Biochemist: The target is a Rad60/SUMO-like domain-containing protein from Linum, with this sequence: MAQPEDVEISSGDSGGAGPSQPMIALAIKGQDGEVLHFMVNIHKPIKKLLLNYCQKKLLDLKLLTFLINQRNFDHRKTPAELGLKDRELIVVVMTNYGG

The starting binder is a nanobody: QVQLQESGGGLVQAGGSLRLSCAASGYTVSTYFNGWYRQAPGKEREFVAAISSGGSTYYADSVKGRFTISRDNAKNTVYLQMNSLKPEDTAVYYCAAQRQTYPSSLYWGQGTQVTVSS

The two are predicted to dock like this:
């Protein structure tokens, strides 16, 4: 499990005269039914969000599968490259359930 | 019953060291994902460190190089060695354990206070 970097607000907080950083809200729903919401920069790799989620929940990323629309995706891509929209839902399941 | 009991907290001067212990019962520490979190007054509980069943370790950026998580399987205990302590490390420290199979379960200790004076 790697350390999260500025997945929530690090580069998109420019309410002044500077250029806008596009931020979207993404939701991650665990098998316990809890949904956590994250503000992410659409130009940063999505793996950073997934690692932040894992740290918040004390989960091992290596044991999980993340799905968007019931499909796997490349964690090295950004939300922009994946075509994710504001409020997109990511679902988390155990990859090797029951060992 | 899974139970976690922290110990080793206290008052220490900046630059000092403490070792926290988390004695576990009701499970074998090497089969769970074990971690330490901390919470300062008025702030959210934050991740500090974790150790996987396979022994891989993970740290928050703010503690890397200063804190070391480890475990002693014979004593069924997880440790947090805290060196070069700073006033911003002041918090209640909680150990936590996550069962890594479905259904997953997250268990918490009751916390131990660490206070770092300048």
């Amino acid at each position: 499990m790697a350390q999260p970097e500025d997945v929530e607000i690090s580069s998109g907080d420019s309410g002044g005269a500077g250029p806008s950083q596009p931020m979207i809200a993404l939701a991650i729903k665990g098998q316990d039914g809890e949904v956590l919401h994250f503000m992410v920069n659409i130009h940063k790799p999505i793996k950073k969000l997934l690692l932040n989620y894992c740290q918040k929940k004390l989960l091992d990323l290596k044991l999980l599968t993340f799905l968007i629309n019931q499909r796997n995706f490349d964690h090295r891509k950004t939300p922009a490259e994946l075509g994710l929209k504001d409020r997109e839902l990511i679902v988390v399941v155990m990859t090797n359930y029951g060992g | 019953q899974v139970q976690l009991q922290e110990s080793g907290g206290g008052l220490v001067q900046a630059g000092g060291s403490l070792r926290l212990s988390c004695a576990a019962s009701g499970y074998t520490v090497s089969t769970y994902f074990n971690g330490w979190y901390r919470q300062a007054p008025g702030k959210e509980r934050e991740f500090v460190a974790a150790i996987s069943s396979g022994g891989s370790t993970y740290y928050a950026d703010s503690v890397k190089g200063r804190f070391t998580i480890s475990r002693d399987n014979a004593k069924n205990t997880v440790y947090l060695q805290m060196n070069s302590l700073k006033p911003e490390d002041t918090a209640v420290y909680y150990c936590a354990a996550q069962r890594q199979t479905y259904p997953s379960s997250l268990y918490w200790g009751q916390g131990t206070q660490v206070t770092v004076s300048s």

Where do they meet?

Structural biologist: Mainly where a target helix carrying Gln55 and Lys57 runs into a loop carrying Leu58, Leu59, Asp60 and Leu63. The binder's Phe33, Tyr37, Gln98 and Leu106 gather around Leu58. Numbering is sequential along each chain, with no antibody scheme. Every structure and effect here comes from a prediction, and no binding has been measured.

Biochemist: Start with Y59T. The binder's Tyr59, in CDR2, has no consistent contact with the target. What is the predicted consequence?

Structural biologist: Essentially unaltered binding. Threonine makes no lasting contact either, which probably explains it. Elsewhere, binder Gln100 gains contact with target Leu59 and Asp60, while binder Tyr102 leaves target Tyr97. The starting design remains the template, the best design so far, on which each swap is made.

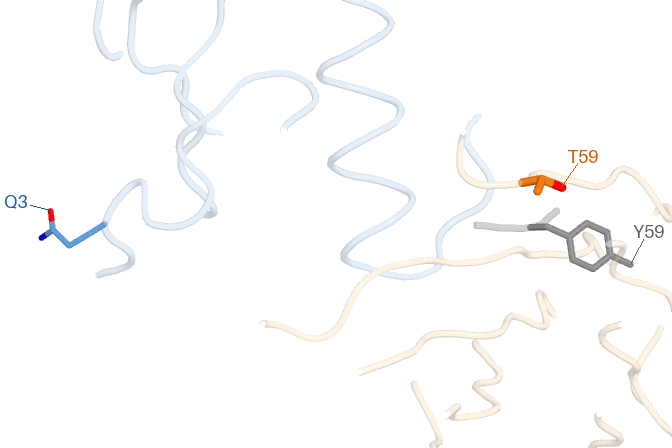
Y59T near target Gln3, with the old side chain gray, the new one orange and the target blue. Throughout, dashed lines are the polar contacts of just the one model drawn; the text goes by what most predictions agree on, which may be fewer bonds.

Biochemist: In CDR3, the binder's Leu106 rests against target Leu58. Would L106I hurt its grip?

Structural biologist: No, it is predicted to improve it. Ile106 keeps Leu58 and also reaches target Lys57. Binder Pro103 picks up target Leu59 and Met94, though binder Tyr37 loses its hydrogen bond to the Leu58 backbone. Branching nearer the backbone may fit the end of this helix better. L106I enters the template.

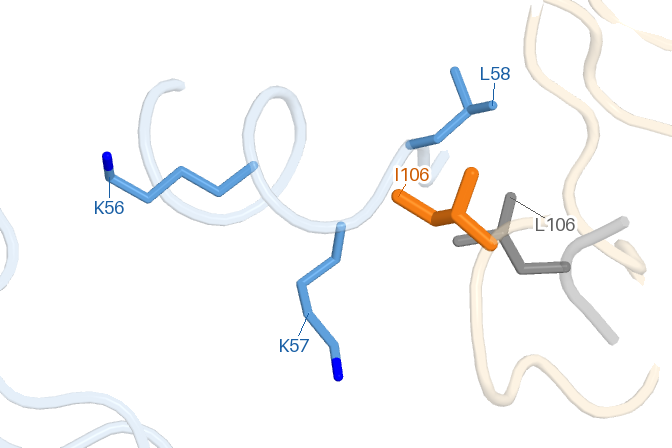
L106I beside target Lys56, Lys57 and Leu58.

Biochemist: Binder Gly35, in CDR1, only grazes target Leu58. In the model, does G35N tighten or loosen the complex?

Structural biologist: It loosens it greatly. No reliable bound arrangement emerges, so I can't describe new contacts. Glycine's lack of a side chain may leave room that Leu58 needs. Gly35 stays.

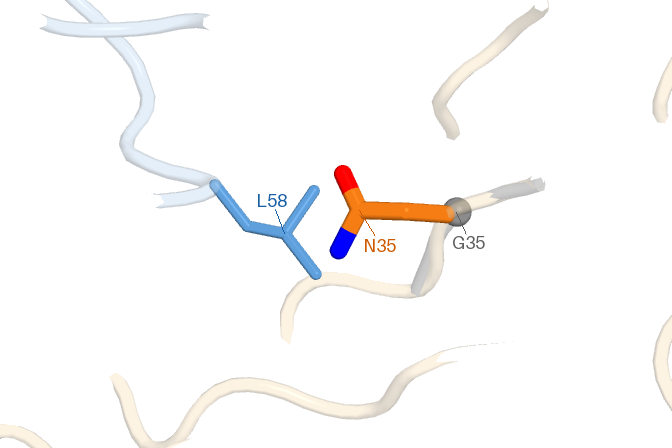
G35N overlaid on the template's pose, with target Leu58.

Biochemist: Also in CDR1, Phe33 lies against target Leu58, Leu59 and Asp60. Does F33M raise, lower or preserve binding?

Structural biologist: It raises predicted binding. Met33 touches the same residues, and the gains come elsewhere. Binder Ser56 hydrogen-bonds to target Lys62, and binder Gln100 bonds to the Leu58 backbone and meets Leu59, although binder Pro103 loses target Met94. A flexible chain in place of a rigid ring may let its neighbours settle against the loop. F33M joins L106I in the template.

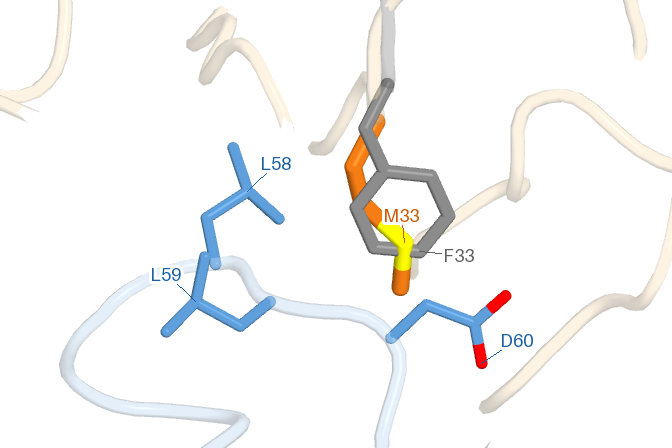
F33M with target Leu58, Leu59 and Asp60.

Biochemist: Back to binder Gly35 and its faint contact with target Leu58. Sum up the effect of G35Q.

Structural biologist: Sharply reduced binding in the prediction, with no trustworthy placement of the binder. Glutamine is longer and more flexible than asparagine yet also fares badly, which fits a shortage of space. The template is unchanged.

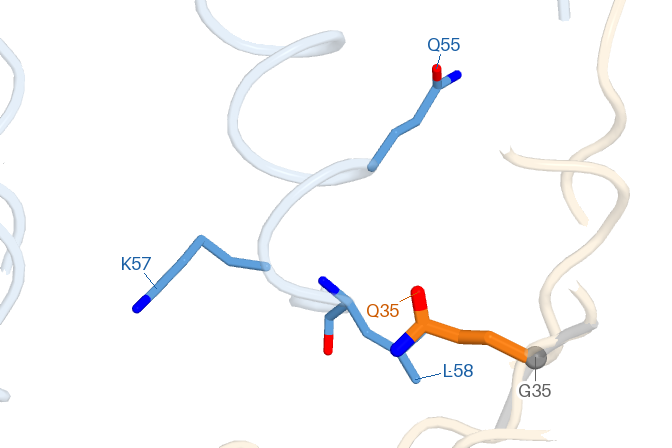
G35Q overlaid on the template's pose, with target Gln55, Lys57 and Leu58.

Biochemist: Pro103 in the binder's CDR3 leans on target Leu59. Would P103G weaken the hold?

Structural biologist: Yes, the modelled hold is much weaker. Gly103 has no stable contact, and the binder shifts on the target. Proline offers a nonpolar ring and restrains the backbone, whereas glycine does neither, so CDR3 may lose its shape along with the contact. Pro103 stays.

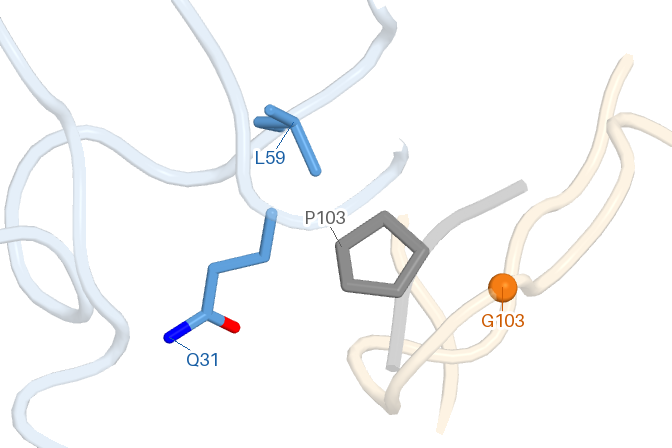
P103G with target Gln31 and Leu59.

Biochemist: Binder Gln98, in CDR3, hydrogen-bonds to the backbone of target Lys57 and touches Leu58 and Leu59. Does Q98N tighten or loosen the complex?

Structural biologist: Neither; predicted binding is about the same, although the binder shifts. The shorter Asn98 bonds to the backbones of Lys57 and Leu58 and still touches Leu58, but loses Leu59. Binder Tyr102 gains contact with target Gln31, while binder Tyr58 loses a hydrogen bond to target Asp60 and binder Pro103 leaves Leu59. Gains and losses may cancel, and this step leaves the template as it is.

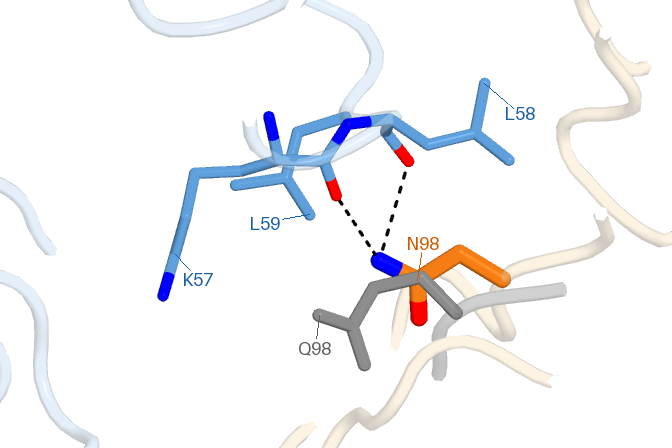
Q98N beside target Lys57, Leu58 and Leu59.

Biochemist: Its neighbour Arg99 just brushes target Leu59. Does R99Y raise, lower or preserve binding?

Structural biologist: It lowers computed binding. Tyr99 finds no lasting partner on the target, but losing so faint a contact doesn't really explain the drop. Arg99 is kept.

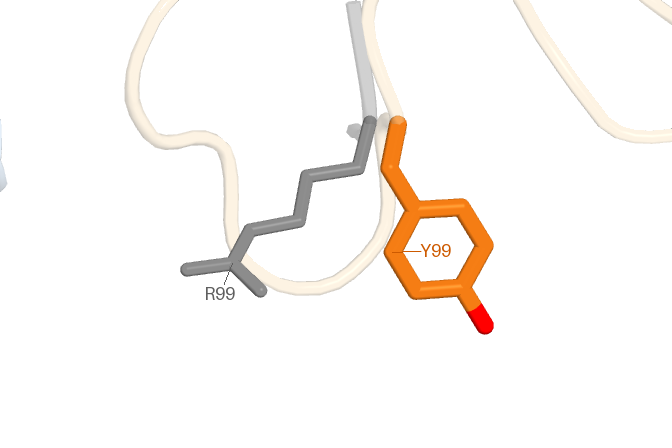
R99Y, with no target residue near enough to be drawn.

Biochemist: The binder's Asn34, in CDR1, makes only glancing contact with target Leu58. What follows from N34Q?

Structural biologist: Little change in expected binding. Gln34 touches Leu58 just as lightly, so the length of this amide side chain seems to matter little. The template keeps Asn34.

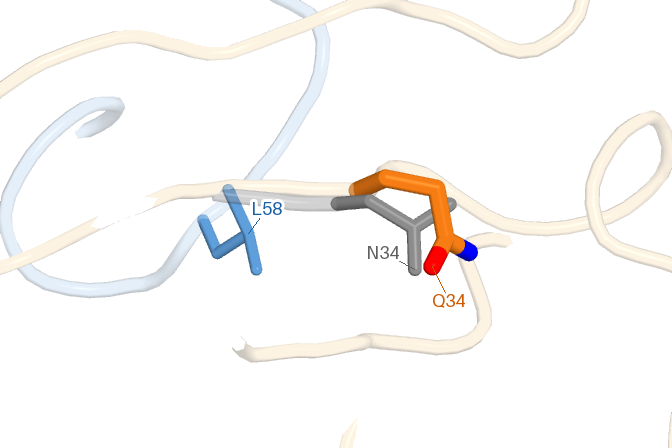
N34Q near target Leu58.

Biochemist: In CDR2, binder Tyr58 hydrogen-bonds to target Asp60. Would Y58H hurt the grip?

Structural biologist: Yes, it is predicted to weaken it severely, and the binder's position becomes too uncertain to read contacts from. Histidine can form hydrogen bonds, but it is shorter and more polar, so it may replace neither tyrosine's reach nor its ring surface. Tyr58 stays.

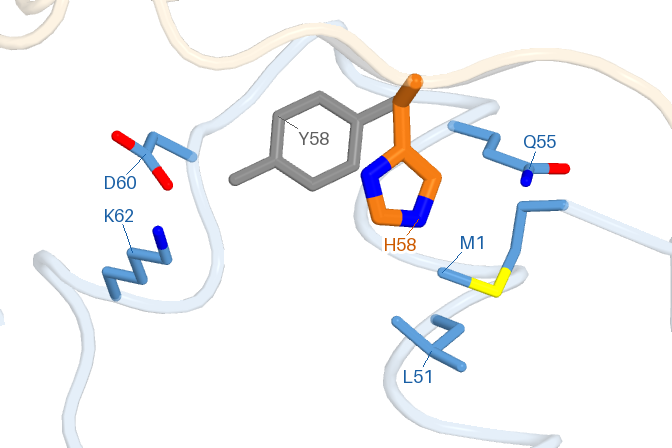
Y58H overlaid on the template's pose, with target residues including Leu51, Gln55, Asp60 and Lys62.

Biochemist: Gln100 in the binder's CDR3 hydrogen-bonds to the target backbone at Leu58 and Asp60, and lies against Leu59 and Leu63. Does Q100V tighten or loosen the modelled complex?

Structural biologist: It loosens it drastically, leaving no dependable pose. Valine might seem suited to those leucines, but its short side chain cannot hydrogen-bond, and that is a likely cost. The swap is dropped.

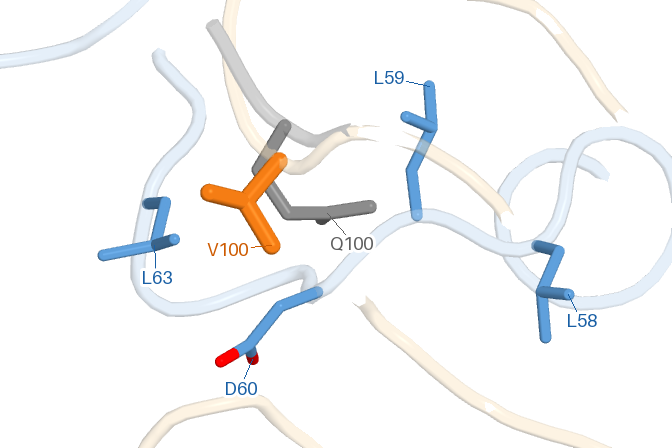
Q100V overlaid on the template's pose, with target Leu58, Leu59, Asp60 and Leu63.

Biochemist: At the base of CDR3, Ala96 scarcely reaches target Leu58. Does A96L raise, lower or preserve binding?

Structural biologist: It lowers predicted binding steeply, and no convincing complex emerges. As at binder position 35, a small residue may be leaving space for Leu58, which a leucine would crowd. Ala96 remains.

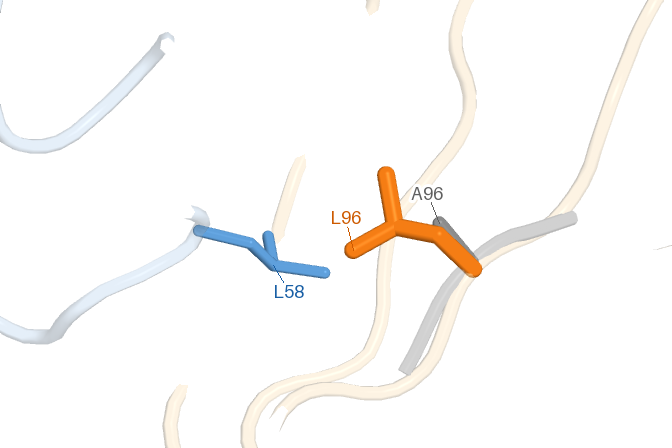
A96L overlaid on the template's pose, with target Leu58.

Biochemist: This step returns to binder Tyr59, still without a regular target contact. Summarise the consequence of Y59V.

Structural biologist: Predicted binding is about the same. Valine, like threonine, doesn't engage the target, suggesting that this position lies outside the working interface. The template keeps Tyr59.

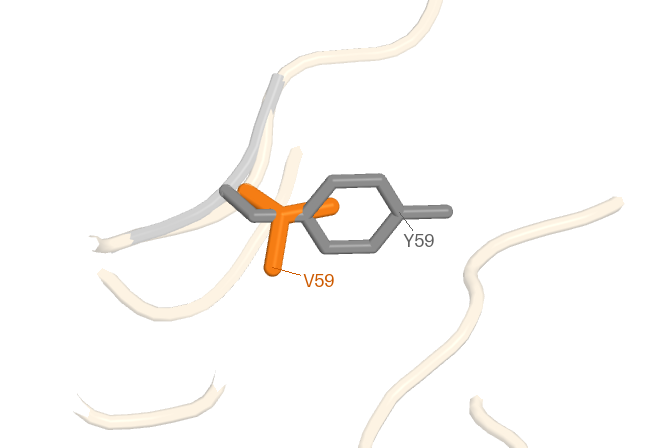
Y59V, with the old binder overlaid on the new pose and no target residue near enough to be drawn.

Biochemist: Take binder Gln100 again, with its bonds to the target backbone and its contacts with Leu59 and Leu63. Would Q100L hurt the hold?

Structural biologist: Yes, the computed hold is far weaker, and the pose is unreliable. Leucine is closer to glutamine in size than valine is, so the missing amide looks a likelier shared cause than length alone. Gln100 stays.

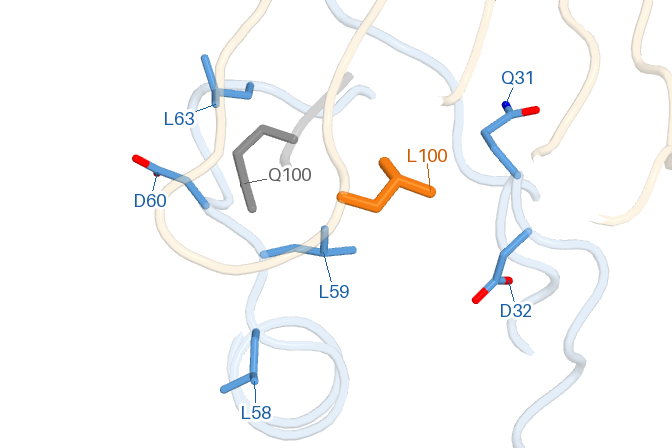
Q100L with target Gln31, Asp32, Leu58, Leu59, Asp60 and Leu63.

Biochemist: Binder Gln98 still bonds to the backbone of target Lys57 and touches Leu58 and Leu59. In the model, does Q98R tighten or loosen the complex?

Structural biologist: It tightens it. Arg98 keeps those interactions, despite bringing its positive charge close to that of Lys57. Binder Tyr58 now rests on target Leu51, binder Gln100 adds close contact with target Asp60, and binder Tyr102 bonds to the backbone of target Gln31. Tyr58's bond to Asp60 and Pro103's contact with Leu59 are lost. Arginine's long chain keeps Leu59, which asparagine gives up, and the gains elsewhere may outweigh any repulsion. Q98R enters the template.

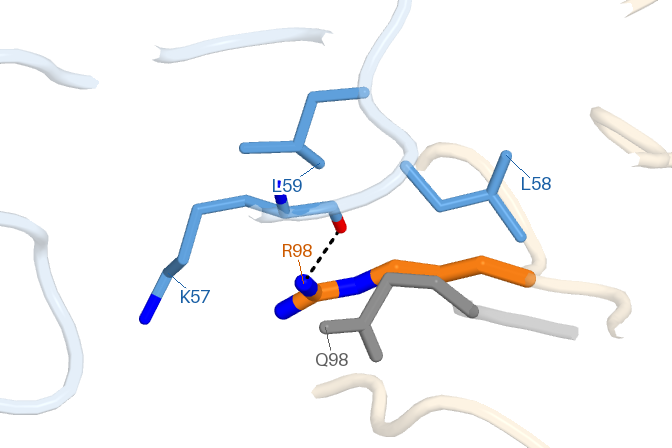
Q98R beside target Lys57, Leu58 and Leu59.

Biochemist: In that template, binder Gly35 still only skims target Leu58. Does G35P raise, lower or preserve binding?

Structural biologist: It lowers predicted binding greatly, with no credible pose. Proline adds bulk and restricts the backbone. Together with asparagine and glutamine, it suggests that this spot needs glycine's small size or its backbone freedom. Gly35 stays.

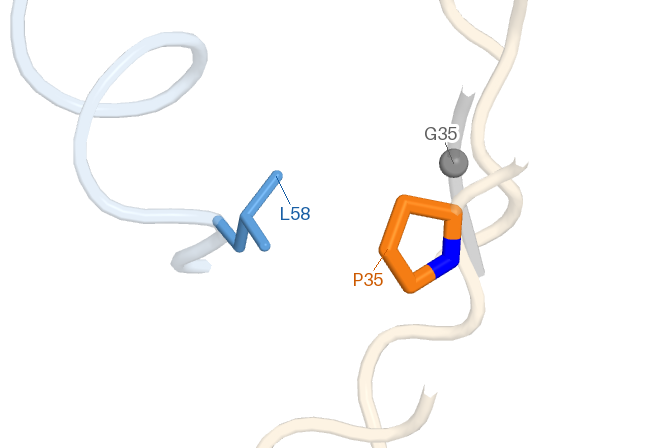
G35P near target Leu58.

Biochemist: Which design comes out best overall?

Structural biologist: F33M+Q98R+I106 would be the shorthand for what survives, or written fully as swaps, F33M+Q98R+L106I. It is predicted to bind far better than the start, with a confidently modelled interface. Its sequence is: QVQLQESGGGLVQAGGSLRLSCAASGYTVSTYMNGWYRQAPGKEREFVAAISSGGSTYYADSVKGRFTISRDNAKNTVYLQMNSLKPEDTAVYYCAARRQTYPSSIYWGQGTQVTVSS

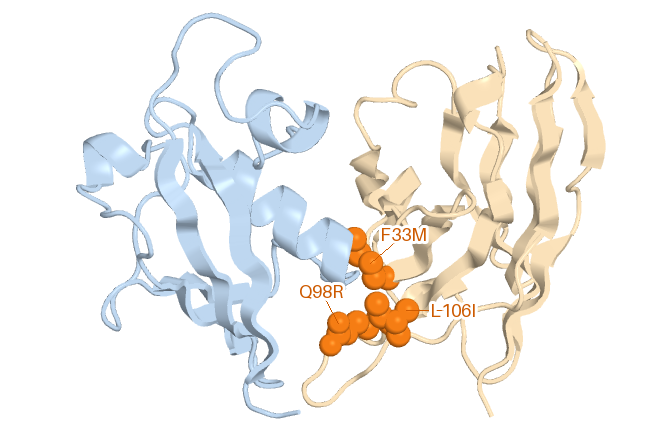
The whole final complex, with the target pale blue, the binder pale orange and the side chains changed by F33M+Q98R+L106I as orange spheres.

Biochemist: So what does this target want from a binder?

Structural biologist: The predictions favor nonpolar surface around target Leu58 and Leu59, together with hydrogen bonds to the nearby backbone. On the binder, that means flexible methionine at 33, branched isoleucine at 106, a long hydrogen-bond donor such as arginine at 98, and glutamine's amide at 100. Binder Tyr37 and Phe47 meet target Gln55, Ser56 meets target Lys62, and Tyr102 meets target Gln31, though no swap tests these.

They also favor keeping the binder's Tyr58, Arg99 and Pro103. The proline may matter for loop shape, since its Leu59 contact is absent from the final design. Binder position 59 tolerates threonine or valine, and 34 tolerates glutamine, without clear gain. The changes to avoid are adding bulk at Gly35 or Ala96 and replacing Gln100 with a purely hydrophobic side chain, however inviting the target's leucines look.